# Mutating an antibody Fv against a DUF192 protein

The binder covered a surface of a DUF192 domain-containing protein from the Terrabacteria group, made up of a hydrophobic helical patch, a loop bearing adjacent phenylalanines, and strands edged with lysines.

Target sequence: MKEYYLLLGNKKIKIKKASKFLQRLIGLIGKKEFNYGLLFNNCNSIHTFFMRTEIDIIAFDNDNKIIYFKSKVPKNKILKIKNNLKDTSIIELPSNTIKNLNIGDKLTFKSK

Starting Fv: VH: QVQLLESGAELARPGASVKLSCKASGYTFTSFIMQWVRQRPGQGLEWIGAILTYSGDTRYSQKFKGKATLTADTSSSTASMQLSSLASEDSAVYYCARGDYYLDYWGQGTSVTVSS VL: DIQMTQSPSSLSASLGGKVTITCKANQDIYEFIAWYQHKPGKGPRLLIYYADELQSGISSRFSGSGSGRDYSFSISNLEPEDAATYYCLQIYTGDKTFGGGTKLEIK

Backbone model:
């Protein structure tokens, strides 16, 4: 398993690549907190069905440019990103992780 | 191809319970929510509830809490619904359907008849 | 709870014609709506999702539109096989809600 870190301002957030199985695992265990983000490549929609808490999300394109973000996404909702599926990735983050982002900013990932 | 095969017709007396099954094939069972929907004679479609097949976590329509119990067996790729304390108004066709958002594949329906 | 009011409850139309069915939600659902065809003895069939996206393998004679609370579904160039009951479904929340249905007869 390859581990990445997302740099957000002066913070470093551990990112795990998600499969459909790993996505289900996080939603299934019902934990209200996790200290890492989940990255879904080729994904332009998410839902918070069965979630126990709010989450933050960032969507970005293949050039790592932010195309959408939202803090405190409510439980039991669906969101769709208006962008081509093959050119869209989504990161799910712990609530209140996002601060001072702008559309078009380039995300920086750092390998361990 | 994706296929949802539902169990056969049920005939039951009032007060009894029945368990309906929905066997999935052609996709990874644990990657999708399984939903349950019913249609009473001459009526529209009604959503019953949903199960996250990986964990067994469930959500129910308020109307069906206490009536329906959803389970999933990942080893057999089978979702099941138990209907308890059957009454005549529970006579309907019951469908399983796959999907987290929209329901893209449906079973053929299981008829349940409750007669005194 | 989200409620979907579907109209009309039934309608009759001629071959080759066009029909339009509407669903109105009691709150905004942000284009998170799907449309289904249901024939007796079969499971429902998905036609349209996300208000206007055509499901793979479904004829372009079927179309959807709308925003906010107001959504429409249309069938053009009606064929005999289009005789069925049609339902909208809100998919904005995990608690799915169907419209009341529209029975379409072809004359």
């Amino acid at each position: 398993m390859k581990e990445y870190y997302l740099l957000l301002g002066n913070k470093k957030i551990k990112i795990k690549k998600a499969s459909k199985f790993l996505q289900r695992l996080i939603g299934l265990i019902g934990k209200k907190e996790f200290n890492y983000g989940l990255l879904f490549n080729n994904c332009n929609s998410i839902h918070t069905f069965f979630m126990r808490t709010e989450i933050d999300i960032i969507a970005f394109d293949n050039d790592n440019k932010i195309i959408y973000f939202k803090s405190k996404v409510p439980k039991n909702k669906i969101l769709k990103i208006k962008n081509n599926l093959k050119d869209t990735s989504i990161i799910e983050l712990p609530s209140n992780t996002i601060k001072n982002l702008n559309i078009g900013d380039k995300l920086t990932f750092k390998s361990k | 191809q994706v296929q949802l095969l539902e169990s056969g017709a049920e005939l039951a007396r009032p007060g009894a319970s029945v368990k309906l099954s929905c066997k999935a094939s052609g996709y990874t069972f644990t990657s999708f929510i399984m939903q349950w929907v019913r249609q009473r004679p001459g009526q529209g479609l009604e959503w019953i509830g949903a199960i996250l097949t990986y964990s067994g976590d469930t959500r129910y329509s308020q109307k069906f809490k206490g009536k329906a119990t959803l389970t999933a067996d990942t080893s057999s790729s089978t979702a099941s619904m138990q209907l308890s304390s059957l009454a005549s108004e529970d006579s309907a066709v019951y469908y399983c359907a796959r999907g987290d958002y929209y329901l893209d594949y449906w079973g053929q329906g299981t008829s349940v008849t409750v007669s005194s | 709870d989200i409620q979907m009011t579907q109209s009309p409850s039934s309608l009759s139309a001629s071959l080759g014609g066009k029909v339009t069915i509407t669903c109105k939600a009691n709150q905004d659902i942000y284009e998170f709506i799907a449309w289904y065809q249901h024939k007796p003895g079969k499971g429902p069939r998905l036609l349209i999702y996300y208000a206007d996206e055509l499901q793979s393998g479904i004829s372009s004679r079927f179309s959807g539109s709308g925003s906010g609370r107001d959504y429409s579904f249309s069938i053009s160039n009606l064929e005999p096989e289009d005789a069925a009951t049609y339902y909208c479904l809100q998919i904005y929340t995990g608690d799915k809600t169907f419209g009341g249905g529209t029975k379409l007869e072809i004359k």

All structures and outcomes here were model predictions, and none came from experiment. Residues were numbered sequentially along each chain, not by an antibody scheme. Each variant was built on the best design so far, called the working design.

## 1. VH Asp57Gln

Versus the starting Fv, the VH Asp57Gln variant was predicted to be the weaker binder. Asp57, in CDR-H2, had rested against target Phe50 and formed a salt bridge with target Arg52. The variant could not be placed reliably, and losing the charge pair was a plausible cause. Asp57 stayed.

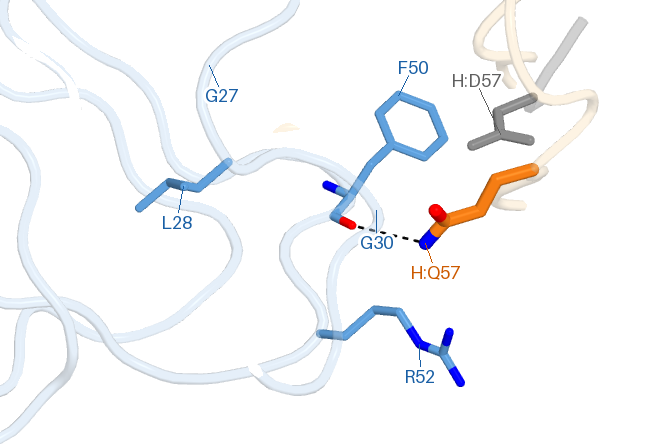
VH Asp57Gln near target Phe50 and Arg52, with the old side chain gray, the new one orange and target residues blue. The close-ups each come from a single predicted structure, whose polar contacts are dashed; the text goes by what most predictions agree on, which may be fewer bonds.

## 2. VH Leu52Ile and VH Tyr101Phe

With VH Leu52Ile and Tyr101Phe, the modelled interaction lost much of its strength. Leu52 (CDR-H2) had contacted target Arg24 and Phe50, while Tyr101 (CDR-H3) had hydrogen-bonded to target Ser45 and lain against His47, Phe49 and Ile78. No dependable complex emerged to separate altered branching from the missing hydroxyl, and both mutations were dropped.

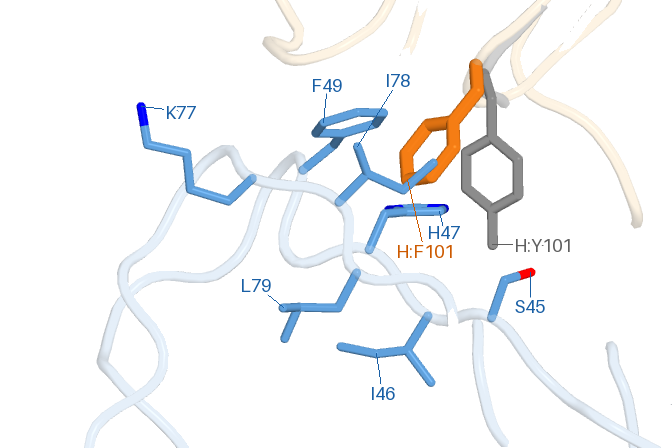
VH Tyr101Phe, overlaid on the earlier pose, near target Ser45, His47, Phe49 and Ile78.

## 3. VH Leu52Phe and VL Tyr50Asp

The VH Leu52Phe, VL Tyr50Asp variant, set against the working design, was a far weaker predicted binder and was discarded. It added bulk beside target Arg24 and Phe50 and removed the CDR-L2 ring lying against target Lys80. Aspartate could in principle have paired with that lysine, but the binding geometry was unresolved.

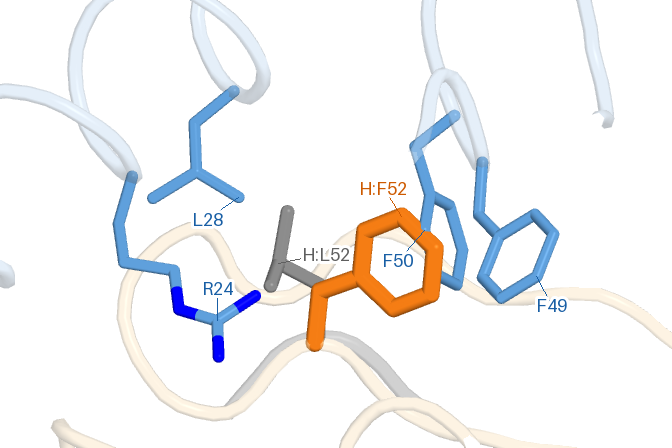
VH Leu52Phe, overlaid on the earlier pose, near target Arg24 and Phe50.

## 4. VH Tyr101Gly

On a quick pass, VH Tyr101Gly seemed to help predicted binding. Glycine gave up the hydrogen bond to target Ser45 and the packing with His47 and Ile78, and only grazed Phe49. Elsewhere, VL Thr93 gained contact with target Lys77. Removing the ring, or freeing the backbone, may have let neighboring loops settle better. This became the working design.

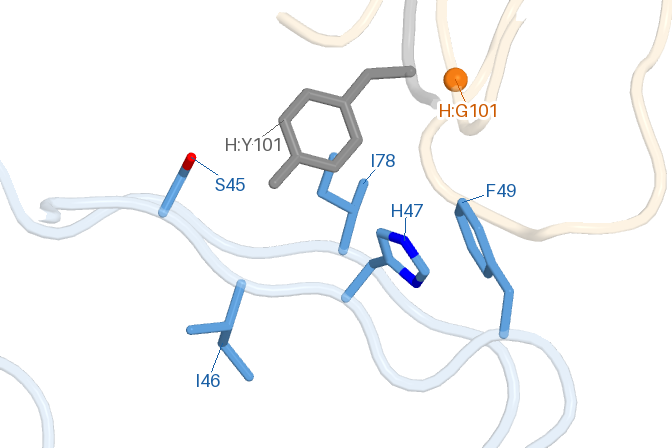
VH Tyr101Gly near target Ser45, His47, Phe49 and Ile78.

## 5. VH Leu52Phe

The short version for VH Leu52Phe alone: much worse predicted binding. Leucine now sat among target Leu25, Ile29 and Phe50, whereas the variant found no convincing fit. A rigid ring was probably too large for this space, despite suiting its hydrophobic character. Leucine was retained.

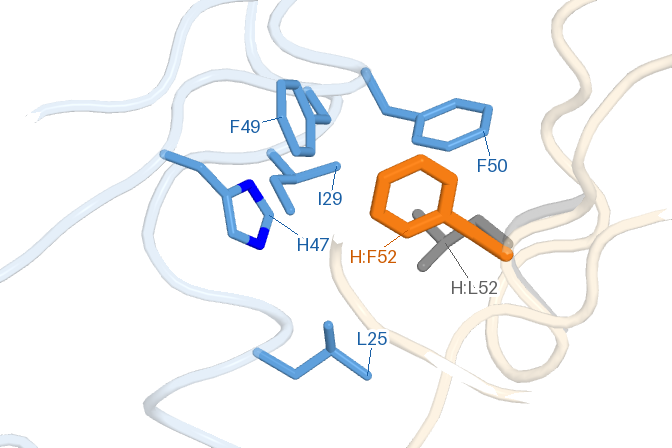
VH Leu52Phe, overlaid on the earlier pose, among target Leu25, Ile29 and Phe50.

## 6. VL Gly94Ser

Applied to this binder, VL Gly94Ser was predicted to be strongly detrimental. Gly94, in CDR-L3, had hydrogen-bonded through its backbone to target Asn76, including that residue's main chain. The serine variant had no reliable placement, perhaps because this close approach required glycine's small size or unusual backbone angles. Glycine stayed.

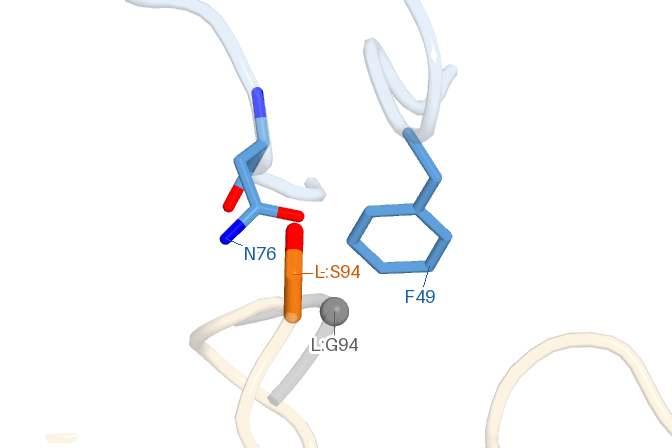
VL Gly94Ser, overlaid on the earlier pose, beside target Phe49 and Asn76.

## 7. VH Ile33Leu

Versus the working design, the VH Ile33Leu variant was computed to be the weaker binder. Isoleucine, in CDR-H1, had reached target Phe49 and Phe50. Leucine kept only Phe50, and VH Leu52 lost target Ile29. Since these side chains are isomers, shape seemed to matter beyond hydrophobicity. Isoleucine was kept.

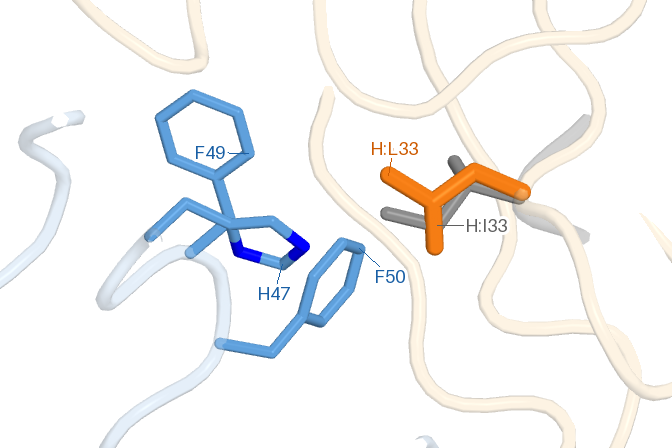
VH Ile33Leu beside target Phe49 and Phe50.

## 8. VH Ser31Tyr and VL Thr93Ser

With VH Ser31Tyr and VL Thr93Ser, the modelled interaction gained strength. In CDR-H1, serine had met only target Phe21, while tyrosine spread across Phe21, Leu22 and Leu25. In CDR-L3, Ser93 traded threonine's packing against target Lys77 for glancing contacts.

VL Asp95 gained a hydrogen bond to target Asn76 as VL Gly94 lost one, and VH Leu52 lost target Ile29. Covering the hydrophobic helix plausibly helped, but neither mutation was tested alone. Both were carried forward.

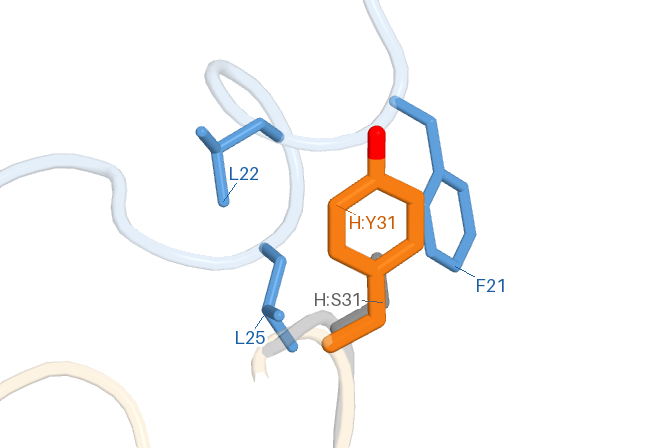
VH Ser31Tyr beside target Phe21, Leu22 and Leu25.

## 9. VH Leu52Ala and VL Tyr50Phe

The VH Leu52Ala, VL Tyr50Phe variant, set against the working design, was a far weaker binder in the prediction. It shortened the side chain touching target Phe50 and took the hydroxyl off the ring beside target Lys80. Without a trustworthy complex, contacts could not explain so large a loss. Neither mutation was adopted here.

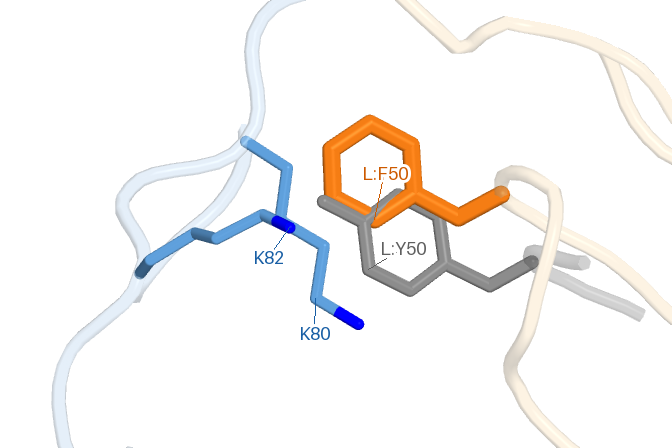
VL Tyr50Phe near target Lys80 and Lys82.

## 10. VH Leu52Ala

On a quick pass, VH Leu52Ala alone seemed neutral for predicted binding. Alanine still contacted target Phe50, and VH Asp100 gained packing against target His47. Leucine's full length therefore looked dispensable, which traced the loss in design 9 to VL Tyr50Phe in that setting, or to the pairing. The working design kept leucine.

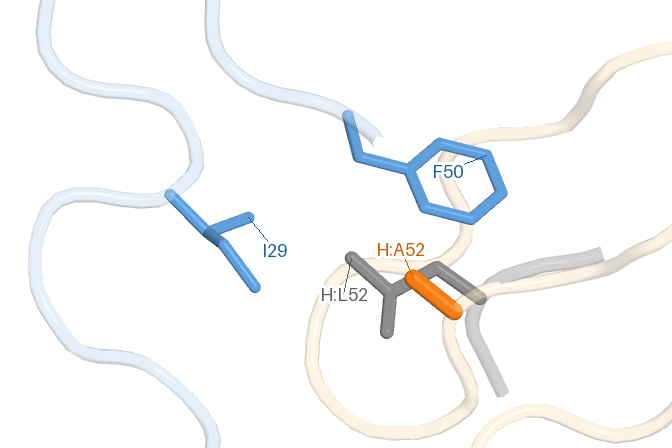
VH Leu52Ala near target Ile29 and Phe50.

## 11. VH Gly101Tyr and VH Tyr102Lys

The short version for VH Gly101Tyr with Tyr102Lys: much worse binding was expected. Gly101 had only brushed target Phe49, and Tyr102 had made no lasting target contact. The variant's position was uncertain. Restored bulk, a new charge, or both may have disturbed CDR-H3, and the pair was dropped.

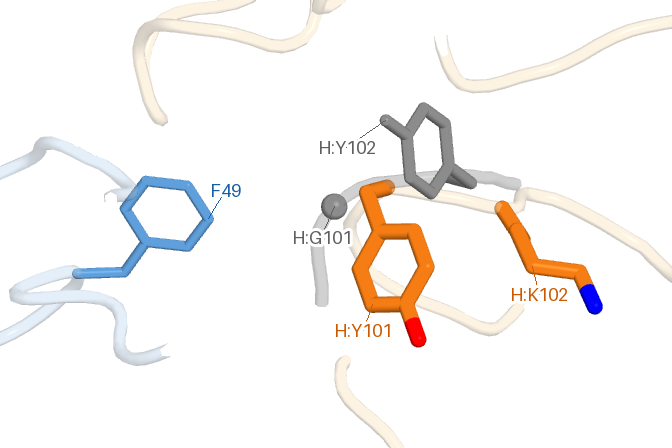
VH Gly101Tyr and Tyr102Lys near target Phe49.

## 12. VH Leu52Ala and VH Tyr102Lys

Applied together, VH Leu52Ala and Tyr102Lys were predicted to be highly detrimental, and no credible complex formed. Because alanine alone had been tolerated beside target Phe50, suspicion fell on Lys102. The tyrosine may have supported CDR-H3 without directly engaging the target. The working design stood.

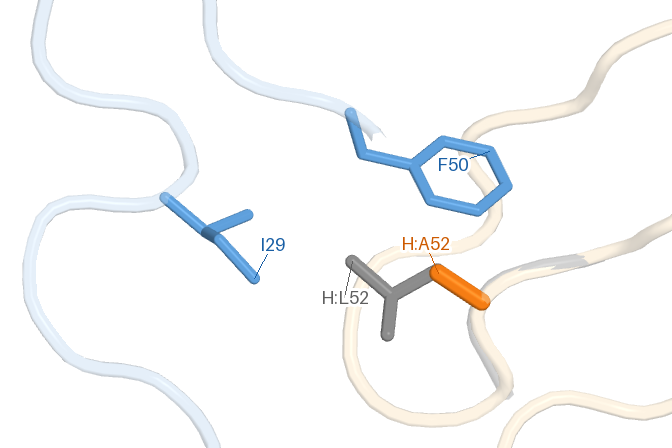
VH Leu52Ala, overlaid on the earlier pose, near target Ile29 and Phe50.

## 13. VH Tyr31Arg and VH Leu52Asn

Versus the working design, the VH Tyr31Arg, Leu52Asn variant was predicted to bind far more weakly. Tyr31 had covered target Phe21, Leu22 and Leu25, and Leu52 had met target Phe50. The new contacts could not be established, but charged and polar groups probably suited these greasy surfaces poorly. Both were rejected, their separate effects unknown.

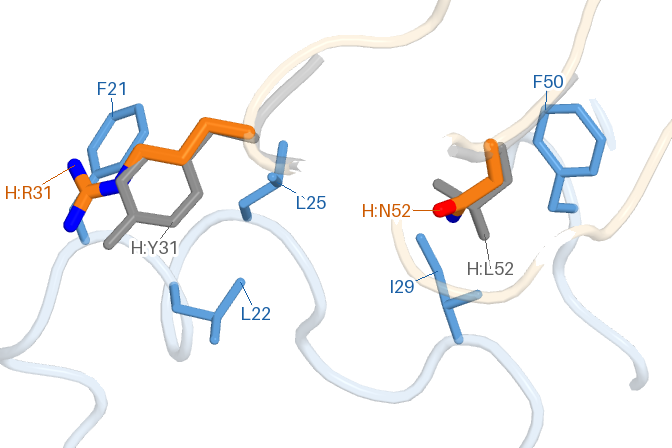
VH Tyr31Arg and Leu52Asn, overlaid on the earlier pose, near target Phe21, Leu22, Leu25 and Phe50.

## 14. VH Gly101Lys

With VH Gly101Lys, the computed interaction weakened sharply. Glycine had left room beside target Phe49, and the lysine variant could not be seated with confidence. Together with design 4, this suggested that large side chains were unwelcome here, with burial of a charge a possible further cost. Glycine remained.

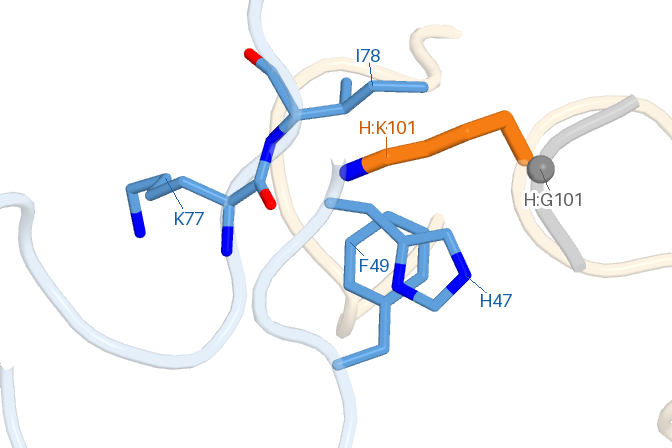
VH Gly101Lys, overlaid on the earlier pose, near target His47, Phe49, Lys77 and Ile78.

## 15. VH Phe32Trp and VL Lys96Arg

The VH Phe32Trp, VL Lys96Arg variant, set against the working design, was a far weaker modelled binder. VH Phe32 (CDR-H1) had only skimmed target Leu25, as had VL Lys96 (CDR-L3) target Phe49. These faint contacts did not explain the loss, and the variant gave no clear structure to compare. It was set aside.

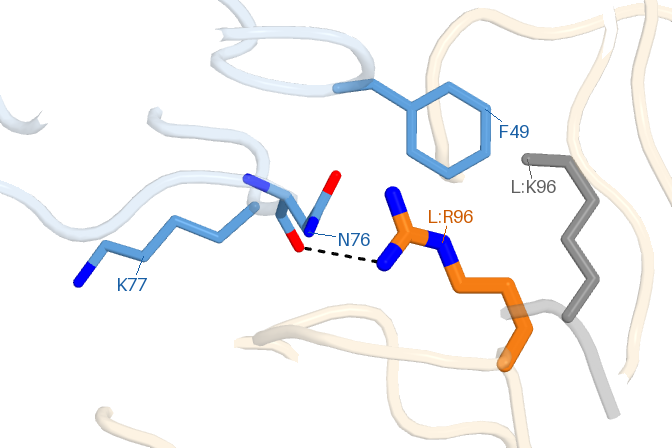
VL Lys96Arg near target Phe49, Asn76 and Lys77.

## 16. VL Phe32Ala and VL Tyr50Phe

On a quick pass, VL Phe32Ala with Tyr50Phe seemed to help predicted binding. Phe32, in CDR-L1, had lain along target Ile78, Leu79 and Lys80, whereas alanine scarcely reached Ile78. VL Phe50 kept tyrosine's contact with target Lys80 and added Ser45 and Ile78.

VL Glu53 gained a salt bridge to target Lys80, and VH Asp100 gained packing against target His47. Lost were the VH Asp57 bridge to target Arg52 and the contacts of VH Tyr31 with target Leu25 and VL Ile91 with target Ile78. Given design 9, alanine may have cleared room for the other ring to reach the strands. Both mutations entered the working design.

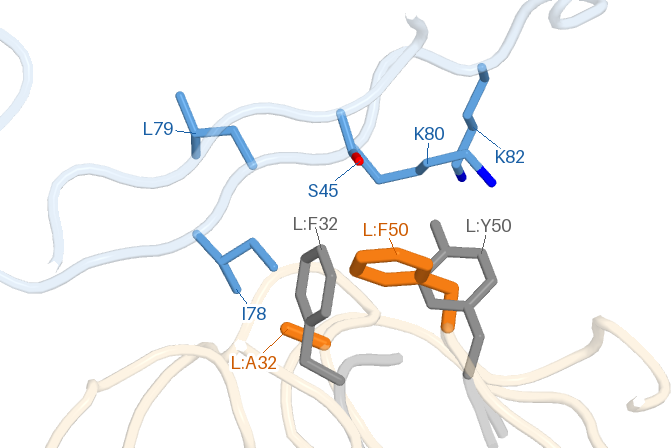
VL Phe32Ala and Tyr50Phe near target Ser45, Ile78 and Lys80.

## 17. VH Leu52Tyr and VH Asp100Leu

The short version for VH Leu52Tyr with Asp100Leu: much worse predicted binding. Tyrosine retained leucine's contacts with target Ile29 and Phe50. In CDR-H3, Leu100 lay against target His47 and Phe49 but lacked aspartate's hydrogen bond to His47. VH Tyr31 regained target Leu25, while VL Phe50 lost target Ser45. The missing bond or crowding at VH position 52 could have been responsible, and neither mutation was kept.

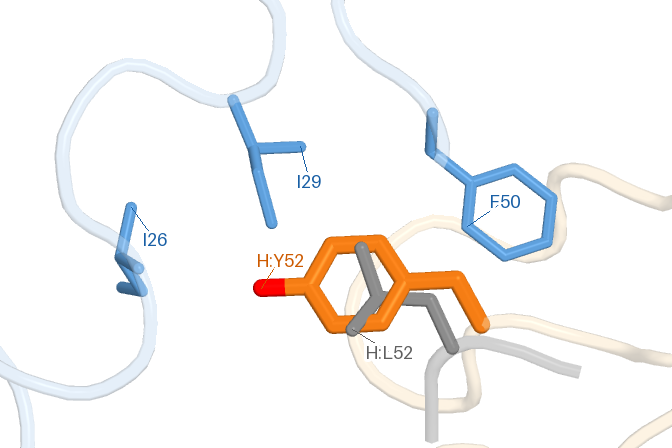
VH Leu52Tyr near target Ile26, Ile29 and Phe50.

## The final design and what the target favored

Design 16 was the best overall, predicted to bind far better than the start, with moderate confidence in its interface. It carried VH Ser31Tyr and Tyr101Gly, plus VL Phe32Ala, Tyr50Phe and Thr93Ser.

Final sequences: VH: QVQLLESGAELARPGASVKLSCKASGYTFTYFIMQWVRQRPGQGLEWIGAILTYSGDTRYSQKFKGKATLTADTSSSTASMQLSSLASEDSAVYYCARGDGYLDYWGQGTSVTVSS VL: DIQMTQSPSSLSASLGGKVTITCKANQDIYEAIAWYQHKPGKGPRLLIYFADELQSGISSRFSGSGSGRDYSFSISNLEPEDAATYYCLQIYSGDKTFGGGTKLEIK

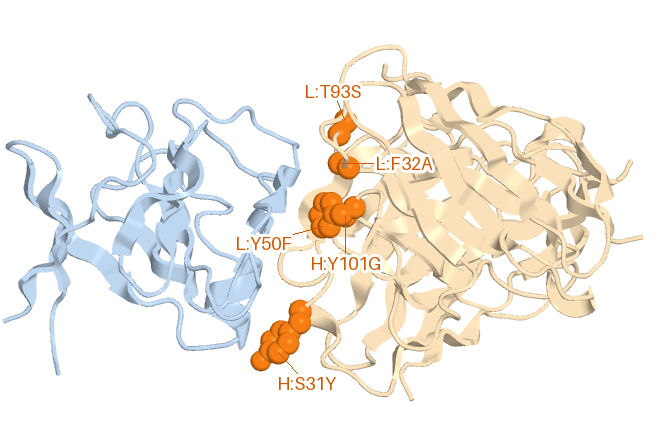
The final complex, with the target pale blue, the binder pale orange and side chains differing from the start as orange spheres.

The predictions favored well-shaped hydrophobic coverage from VH: aromatic Tyr31 and Tyr54 on the target helix, β-branched Ile33 against target Phe49 and Phe50, and leucine or alanine at position 52. They also favored keeping VH Asp57, although its salt bridge did not persist, and the best design retained the VH Asp100 hydrogen bond to target His47.

In VL, they favored Phe50 paired with a small Ala32, and acidic Glu31 and Glu53 facing target Lys82 and Lys80. VL Tyr92 and Gly94 supplied backbone hydrogen bonds to target Ile78 and Asn76.

They argued against rings at VH position 52, against replacing VH Gly101 or VL Gly94, and, less directly, against lysine at VH position 102 or polar substitutions over the hydrophobic patch.